Scientist: The surface our binder covers is a patch of strands and loops that mixes acidic, aromatic and small polar residues, with an arginine among them. The target is a PPC domain-containing protein from Gammaproteobacteria, and the binder is a nanobody. Both are numbered sequentially along the chain.
Target: MNSKEMGSGPVLVVGYQAGSDCGGLSESNLSADKGNWLHYSVEVPAGMSSLQVNIAGGSGDADLYVREGSQPTLSSYDCRPWVDGNEESCSIDNPAATSWHISIYGYSDFSGVSLNAQWQP
Starting binder: QVQLQESGGGLVQPGGSLRLSCTASESISSFNAVGWYRQISGKERELVARILRGFRETDYSDSVKGRFTITRDNTKNTVYLQMNSLKRGDTAVYYCNAESFSGGKFRSIWGQGTQVTVSS

Folding the sequences together gives this model.
Amino acid sequence: MNSKEMGSGPVLVVGYQAGSDCGGLSESNLSADKGNWLHYSVEVPAGMSSLQVNIAGGSGDADLYVREGSQPTLSSYDCRPWVDGNEESCSIDNPAATSWHISIYGYSDFSGVSLNAQWQP
Amino acid sequence: QVQLQESGGGLVQPGGSLRLSCTASESISSFNAVGWYRQISGKERELVARILRGFRETDYSDSVKGRFTITRDNTKNTVYLQMNSLKRGDTAVYYCNAESFSGGKFRSIWGQGTQVTVSS
Repeated sequence: MNSKEMGSGPVLVVGYQAGSDCGGLSESNLSADKGNWLHYSVEVPAGMSSLQVNIAGGSGDADLYVREGSQPTLSSYDCRPWVDGNEESCSIDNPAATSWHISIYGYSDFSGVSLNAQWQP
Repeated sequence: QVQLQESGGGLVQPGGSLRLSCTASESISSFNAVGWYRQISGKERELVARILRGFRETDYSDSVKGRFTITRDNTKNTVYLQMNSLKRGDTAVYYCNAESFSGGKFRSIWGQGTQVTVSS
């Protein structure tokens, strides 16, 4: 974006763009054995009002972990839904403009699980 | 607002024992996880022991297994950490933590911390 909108001439904007679009990560048909992890990350732009992360579907018991800036562990996280089964979500208001790490842990063997992570202005 | 109040920290010699208490301002059975973390100087806060609301799960870090025991008394809204055979490496600030997930929102609540010092 380098054009001006109103006024008598174009306006040049120089610098990093604040995110005006949704973005994120989508994975399907995920599987892991008990005790194993799947690790993902997204870079959230500045100025987002929310980051929504959910897992759903499949069989087994997968646990969702979300952490700002670093990979989660079993005891270090910013959000860990305490819900049985594979229907789990984390909602982060006004997420920091940095990496967000999203991990899925096999509480028991799981398969067919979907992951969706999406930020919005 | 839920509050957690810790007590029982102090100075103890190696090989000694202490019991930490954490009393919640609401029922501890309403939380999904309640337990103890510690912060050793210069390190990240780490799990010590916790009770998961599933009634049958207790987590201990490997460094404390066999020496520390977590218990709860729901009638007193209190979680205890019995610490036996204390070592100098157990010196840390110990924090009570309670976590819940309700209405789609994750909540984590921390106590103020209590100092445990193992020194001769």
What holds them together at the start?

Colleague: In the model, the binder's Asn32, Ala33 and Leu52 pack on the target's Trp82. Arg50 hydrogen-bonds to Tyr77 and to the backbone of Leu74, and Glu57 reaches Tyr107. In CDR3, Glu99 hydrogen-bonds to Tyr77 and Trp82, Phe101 packs on Pro81 and Val83, Lys105 pairs with Asp93, and Phe106 sits among Tyr77, Asp78, Cys79, Arg80 and Trp82. All of this is computed, not measured: a structure prediction model supplies the poses, and its own rating of each interface supplies the binding changes.

Scientist: The first variant has four mutations: phenylalanine in place of Ser29, methionine in place of Val34, aspartate in place of Glu57 and leucine in place of Thr58. Only Glu57 has steady target contacts, a hydrogen bond to Tyr107 and packing on it. Compared with the parent, does this version improve binding?

Colleague: No, predicted binding declines, and by a lot. The model no longer settles on a reliable pose, so there are no new contacts to read. Aspartate keeps the charge of Glu57 on a shorter side chain, which may weaken the reach to Tyr107, but the four mutations can't be separated. The parent stays as it is.

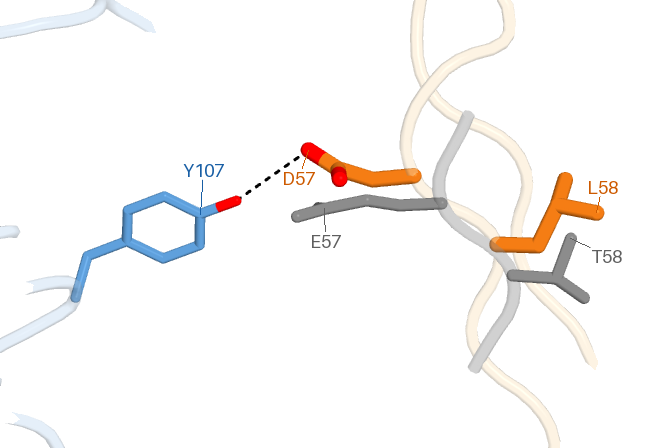
Aspartate in place of Glu57 and leucine in place of Thr58, near the target's Tyr107; old side chains are gray, new ones orange and target residues blue. Only one of the repeated predictions is pictured each time, with dashes for its possible hydrogen bonds; the text follows the consensus of the predictions, so the two can differ.

Scientist: Next is isoleucine in place of Leu52, the CDR2 residue that packs on Trp82. What's the binding verdict?

Colleague: Favorable: stronger binding is predicted. Ile52 still packs on Trp82, as a nonpolar side chain should against a large aromatic one. The listed contacts don't show why it does better than leucine; a difference in shape is possible. Ile52 joins the parent.

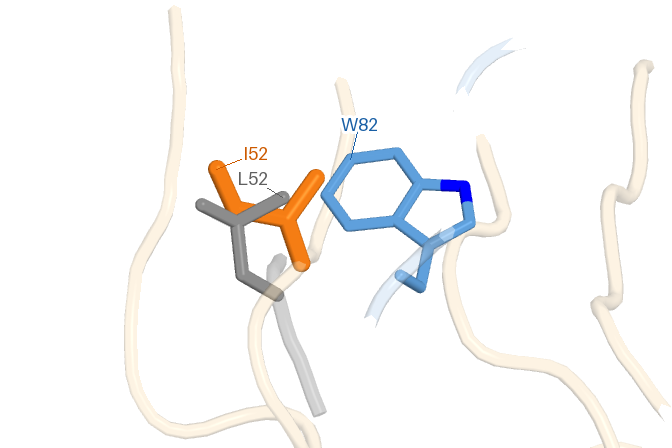
Isoleucine in place of Leu52, with the target's Trp82.

Scientist: Now tyrosine in place of Phe101, in CDR3, where the phenylalanine packs on Pro81 and Val83. Would that hurt how the binder sticks to the target?

Colleague: No, it should help, and the predicted gain is large. Tyr101 keeps the packing on Pro81 and Val83, and adds packing on Ser89 plus hydrogen bonds to that serine's side chain and backbone. The likely reason is that tyrosine keeps the aromatic ring and brings a hydroxyl to a polar neighbor. Tyr101 is carried forward.

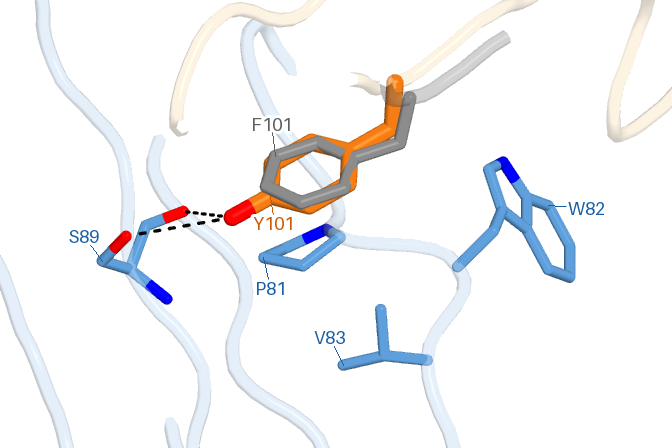
Tyrosine in place of Phe101, with the target's Pro81, Trp82, Val83 and Ser89.

Scientist: Arginine in place of Phe55, in CDR2. Phe55 has no steady target contact, while nearby Arg53 forms a salt bridge with Asp63, packs on Tyr107 and lies close to the like-charged Arg80. Which direction does affinity move?

Colleague: Downward, by prediction. Arg55 takes over the salt bridge with Asp63, the packing on Tyr107 and the closeness to Arg80, while Arg53 loses all three. The binder's Tyr37 also gains packing on Ser75. It looks like one arginine standing in for another, which would explain the lack of a gain but not the drop. The parent keeps Phe55.

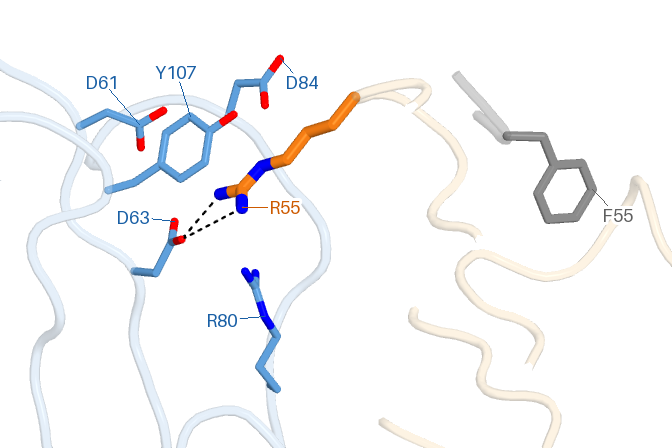
Arginine in place of Phe55, with the target's Asp61, Asp63, Arg80, Asp84 and Tyr107.

Scientist: Quick sanity check on four together: tryptophan in place of Arg53, leucine in place of both Glu99 and Tyr101, and phenylalanine in place of Gly104. Arg53 pairs with Asp63, Glu99 hydrogen-bonds to Tyr77 and Trp82, Tyr101 holds Ser89, and Gly104 shares a backbone-to-backbone hydrogen bond with Ser91. Gain, loss or wash?

Colleague: Loss, and a large one in the predictions. No dependable pose comes back. Probably the swap of charged and polar side chains for nonpolar ones costs several of those bonds at once, though no single mutation can be blamed. The parent is unchanged.

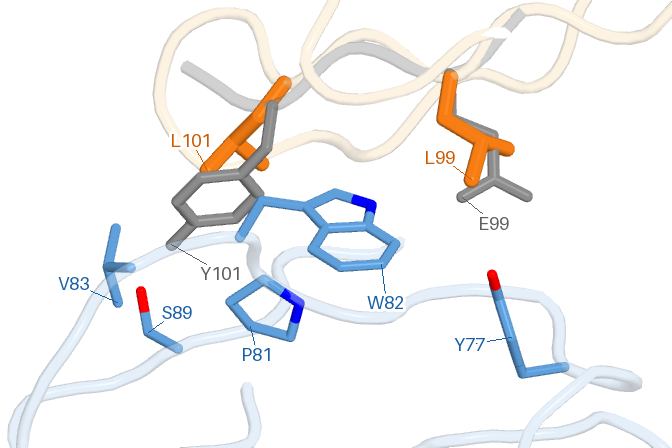
Leucine in place of Glu99 and of Tyr101, with the target's Tyr77, Pro81, Trp82, Val83 and Ser89.

Scientist: Another group: methionine in place of Val34, tyrosine in place of Phe55, glycine in place of Arg56 and isoleucine in place of Thr58. None of the four old residues touches the target steadily. If these were the only differences from the parent, would binding remain the same?

Colleague: No, it would decrease, according to the model. The new residues make no steady contact either, but Arg53 loses its salt bridge with Asp63 and its packing on Tyr107. An indirect effect on that arginine is a plausible cause, and which mutation brings it about is unclear. Nothing is carried forward.

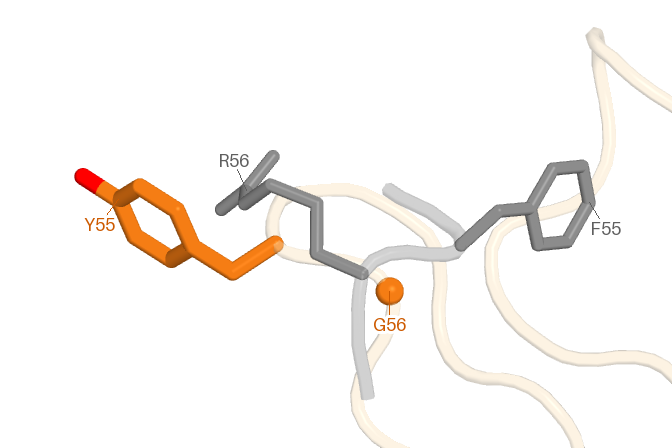
Tyrosine in place of Phe55 and glycine in place of Arg56, with no target residue close enough to be drawn.

Scientist: Consider glutamine in place of Arg50, aspartate in place of Tyr101, phenylalanine in place of Gly104 and glutamine in place of Lys105. Arg50 hydrogen-bonds to Tyr77 and the backbone of Leu74, Tyr101 holds Ser89, Gly104 pairs with Ser91 through the backbones, and Lys105 packs on Ser91 and forms a salt bridge with Asp93. Is binding better than the parent's?

Colleague: No, the prediction is a steep decline, again without a trustworthy pose. The set removes two positive charges and adds a negative one against a patch rich in aspartate, which probably works against it. The share of each mutation is unknown, and the parent stands.

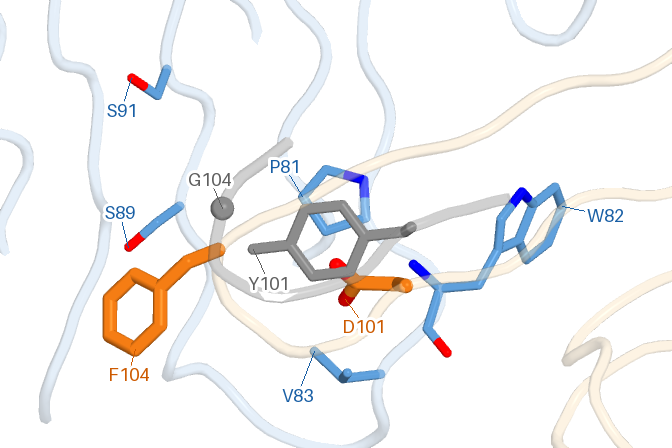
Aspartate in place of Tyr101 and phenylalanine in place of Gly104, with the target's Pro81, Trp82, Val83, Ser89 and Ser91.

Scientist: What's the verdict on tyrosine in place of Gly54 alone? That CDR2 glycine has no steady target contact.

Colleague: Unfavorable: much weaker binding is predicted. Tyr54 finds no steady contact of its own, and neighboring Arg53 loses its salt bridge with Asp63 and its packing on Tyr107. The bulkier side chain may disturb the loop. Gly54 stays.

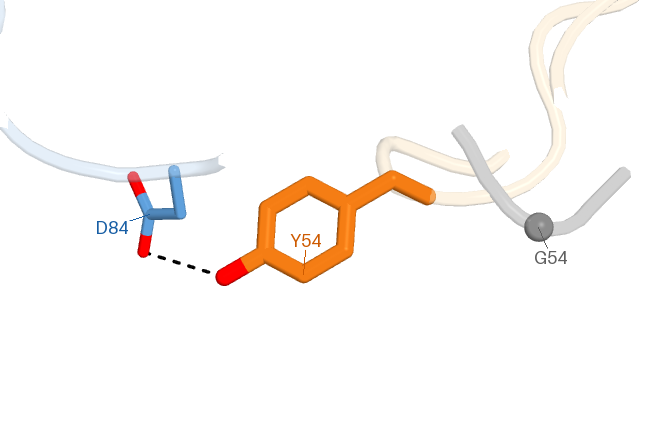
Tyrosine in place of Gly54, with the target's Asp84.

Scientist: Would histidine in place of Gly104 hurt? The glycine's backbone bonds to the backbone of Ser91.

Colleague: Yes, it's predicted to hurt. His104 keeps that backbone bond and packs on Ser89. Elsewhere Arg56 gains a salt bridge with Asp84 and Glu57 a hydrogen bond to Tyr107, while Tyr101 loses its bond to the Ser89 side chain. That loss may matter, but the contacts as a whole don't explain the drop. Gly104 remains.

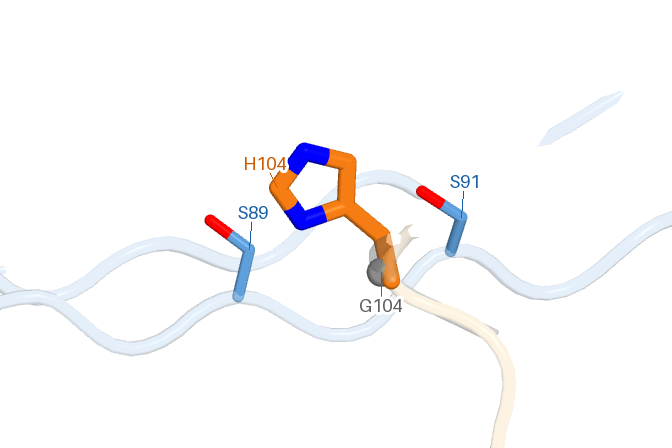
Histidine in place of Gly104, with the target's Ser89 and Ser91.

Scientist: Isoleucine in place of Phe106, which packs on Tyr77, Asp78, Cys79 and Arg80 from CDR3. Which way does affinity go?

Colleague: Sharply downward in the predictions, and the pose becomes unreliable. Isoleucine is nonpolar too, so the likely loss is the broad aromatic ring. The parent keeps Phe106.

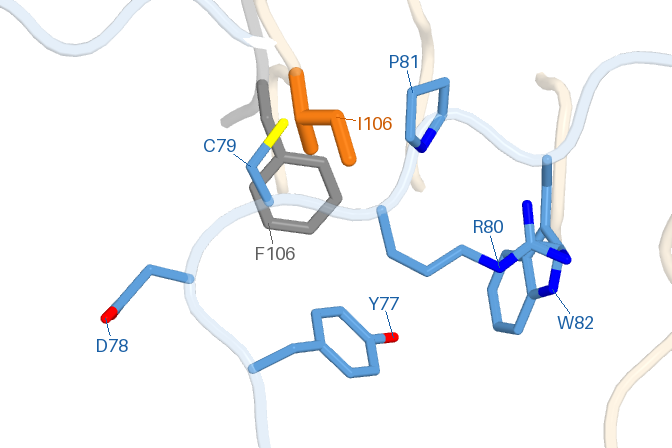
Isoleucine in place of Phe106, with the target's Tyr77, Asp78, Cys79, Arg80, Pro81 and Trp82.

Scientist: Sanity check on a combination: tyrosine in place of Gly54, arginine in place of Phe55, glutamine in place of Glu99 and arginine in place of Lys105. Gly54 and Phe55 lack steady contacts, Glu99 bonds to Tyr77 and Trp82, and Lys105 pairs with Asp93. Gain, loss or wash?

Colleague: Gain, as predicted. Tyr54 now hydrogen-bonds to Arg80 and packs on Trp82, Val83 and Asp84. Arg55 forms salt bridges with Asp61, Asp63 and Asp84 and packs on Tyr107, despite sitting near Arg80. Gln99 and Arg105 keep their predecessors' contacts, Glu57 regains Tyr107, and Arg53 lets go. A positive charge among three aspartates probably helps. Tyr54 and Arg55 each do worse alone in the earlier parent, so the gain belongs to the set. All four join the parent.

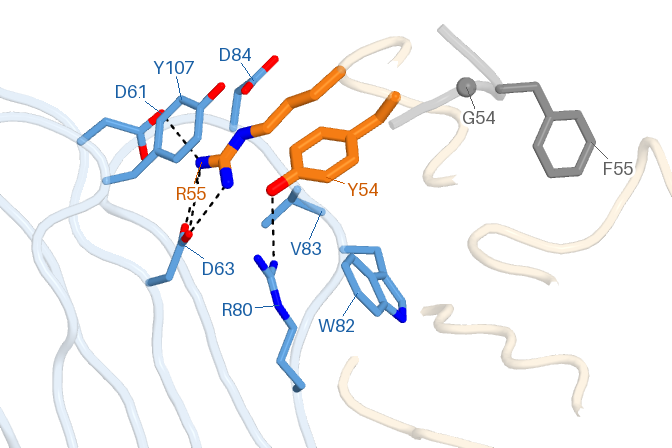
Arginine in place of Phe55 and tyrosine in place of Gly54, with the target's Asp61, Asp63, Arg80, Trp82, Val83, Asp84 and Tyr107.

Scientist: Phenylalanine in place of Arg50, the residue bonded to Tyr77 and the Leu74 backbone. If that were the only difference, would binding remain the same?

Colleague: No, it would decrease greatly, by the model's estimate. Phe50 has no steady contact. Tyr54 also loses its bond to Arg80, and Arg55 its salt bridge with Asp84, while Tyr101 packs on Ser89. Phenylalanine's side chain can't hydrogen-bond, which probably accounts for part of the loss. Arg50 stays.

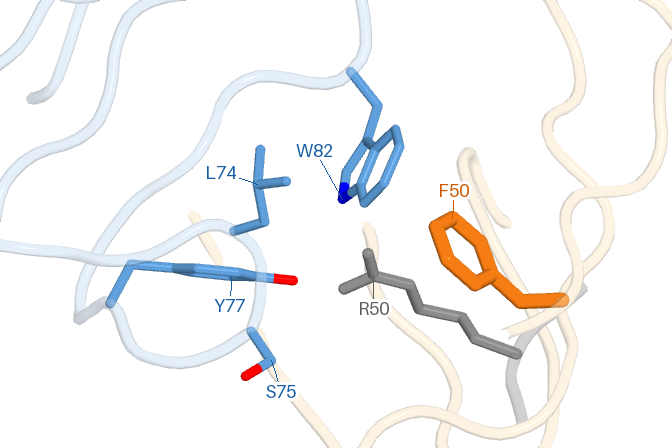
Phenylalanine in place of Arg50, with the target's Leu74, Ser75, Tyr77 and Trp82.

Scientist: Now serine in place of Arg50, isoleucine in place of Tyr54, histidine in place of Arg55 and asparagine in place of Arg105. The old residues bond to Tyr77, Arg80, the three aspartates and Asp93 respectively. Does this improve on the parent?

Colleague: No, binding is predicted to fall far, with no pose to rely on. Three arginines leave an acidic surface, so lost charge pairing is a fair inference, though the mutations can't be told apart. The parent holds.

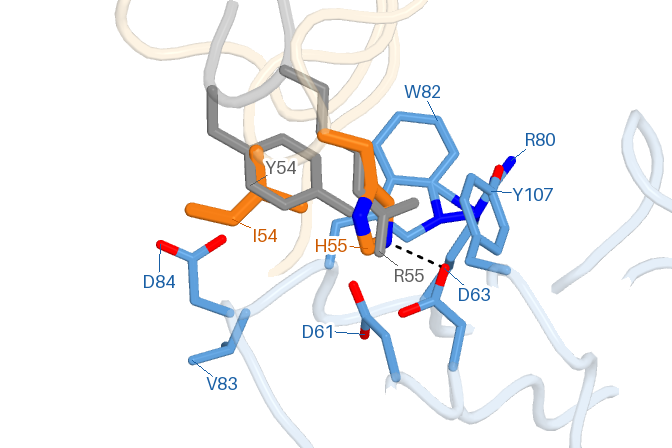
Histidine in place of Arg55 and isoleucine in place of Tyr54, with the target's Asp61, Asp63, Arg80, Trp82, Val83, Asp84 and Tyr107.

Scientist: And the verdict on glycine in place of Arg50, lysine in place of Tyr54, methionine in place of Arg55 and arginine in place of Tyr101? Those are the same CDR2 contacts, plus Tyr101 on Pro81, Val83 and Ser89.

Colleague: Unfavorable: far weaker binding is expected, and the pose is again unclear. Glycine and methionine can't replace the arginines' charge, and Tyr54 and Tyr101 lose their rings. Any of these could contribute. The parent is unchanged.

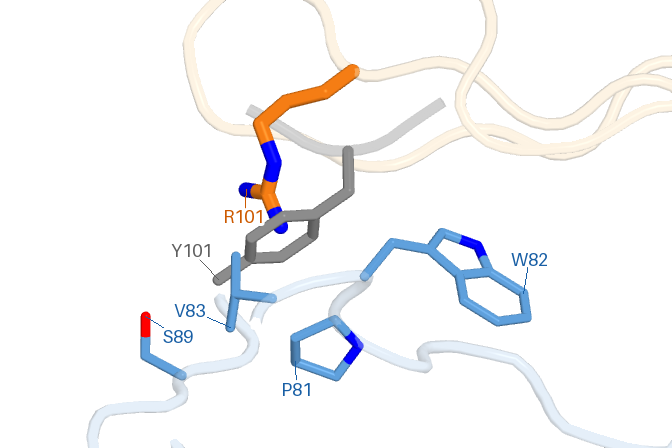
Arginine in place of Tyr101, with the target's Pro81, Trp82, Val83 and Ser89.

Scientist: Would this set hurt: methionine in place of Asn32, valine in place of Tyr54, tryptophan in place of Glu57 and glutamate in place of Phe106? Asn32 packs on Trp82, Tyr54 reaches Arg80, Glu57 holds Tyr107, and Phe106 covers Tyr77 to Arg80.

Colleague: Yes, it's predicted to hurt badly, and no firm pose emerges. Glutamate puts a charge where an aromatic ring was packing, a likely contributor given how isoleucine fares there, but the others may matter too. None is kept.

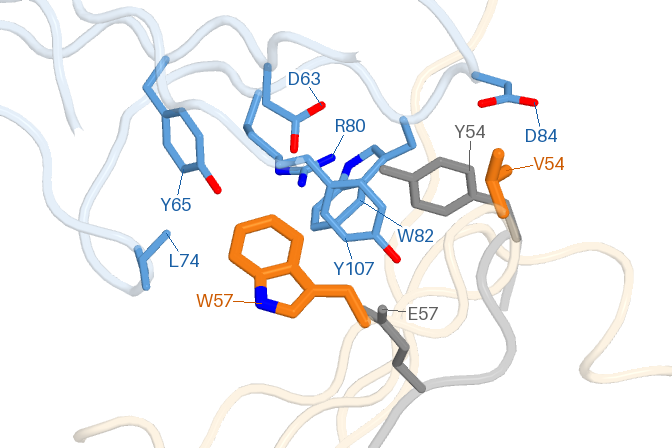
Valine in place of Tyr54 and tryptophan in place of Glu57, with the target's Asp63, Tyr65, Leu74, Arg80, Trp82, Asp84 and Tyr107.

Scientist: Phenylalanine in place of Ala33, which packs on Trp82 from CDR1. Where does affinity move?

Colleague: Downward, the model suggests. Phe33 still packs on Trp82, Tyr37 gains a hydrogen bond to the Ser75 backbone and Tyr54 one to the Val83 backbone, but Arg50 loses its bond to Tyr77. The larger side chain may disturb that arginine. Ala33 stays.

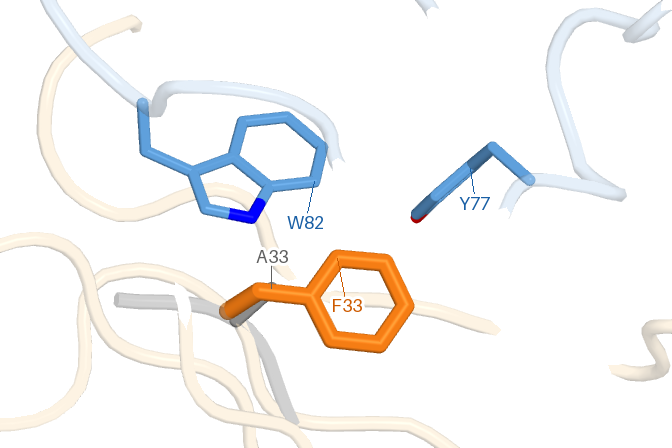
Phenylalanine in place of Ala33, with the target's Tyr77 and Trp82.

Scientist: So which design ends up on top?

Colleague: The parent carrying Ile52, Tyr54, Arg55, Gln99, Tyr101 and Arg105, predicted to bind far more strongly than the start. Whether it really binds is unknown.
Final binder: QVQLQESGGGLVQPGGSLRLSCTASESISSFNAVGWYRQISGKERELVARIIRYRRETDYSDSVKGRFTITRDNTKNTVYLQMNSLKRGDTAVYYCNAQSYSGGRFRSIWGQGTQVTVSS

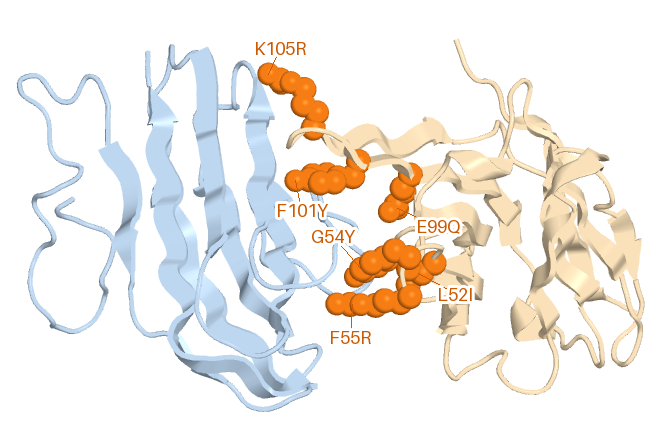
The whole final complex, target pale blue and binder pale orange, with the side chains that differ from the start as orange spheres.

Scientist: What does this target want from a binder?

Colleague: The predictions favor an aromatic ring at 106, over Tyr77 to Arg80, and a tyrosine at 101, where ring and hydroxyl meet Pro81, Val83 and Ser89. They favor arginine at 50 for Tyr77 and the Leu74 backbone. Against Trp82, they favor isoleucine at 52 and a small residue at 33. Glycine at 104 does better than histidine.

Other lessons are less certain, because the mutations come together. Arginine at 55 suits the aspartates and tyrosine at 54 suits Arg80 and Trp82, but only as part of the set with Gln99 and Arg105. A positive residue at 105 faces Asp93, and Glu57 serves Tyr107; every set that replaces either without a like charge does worse. What to avoid is nonpolar residues in place of Arg50, loss of the ring at 106, and bulk at 54 without its partners.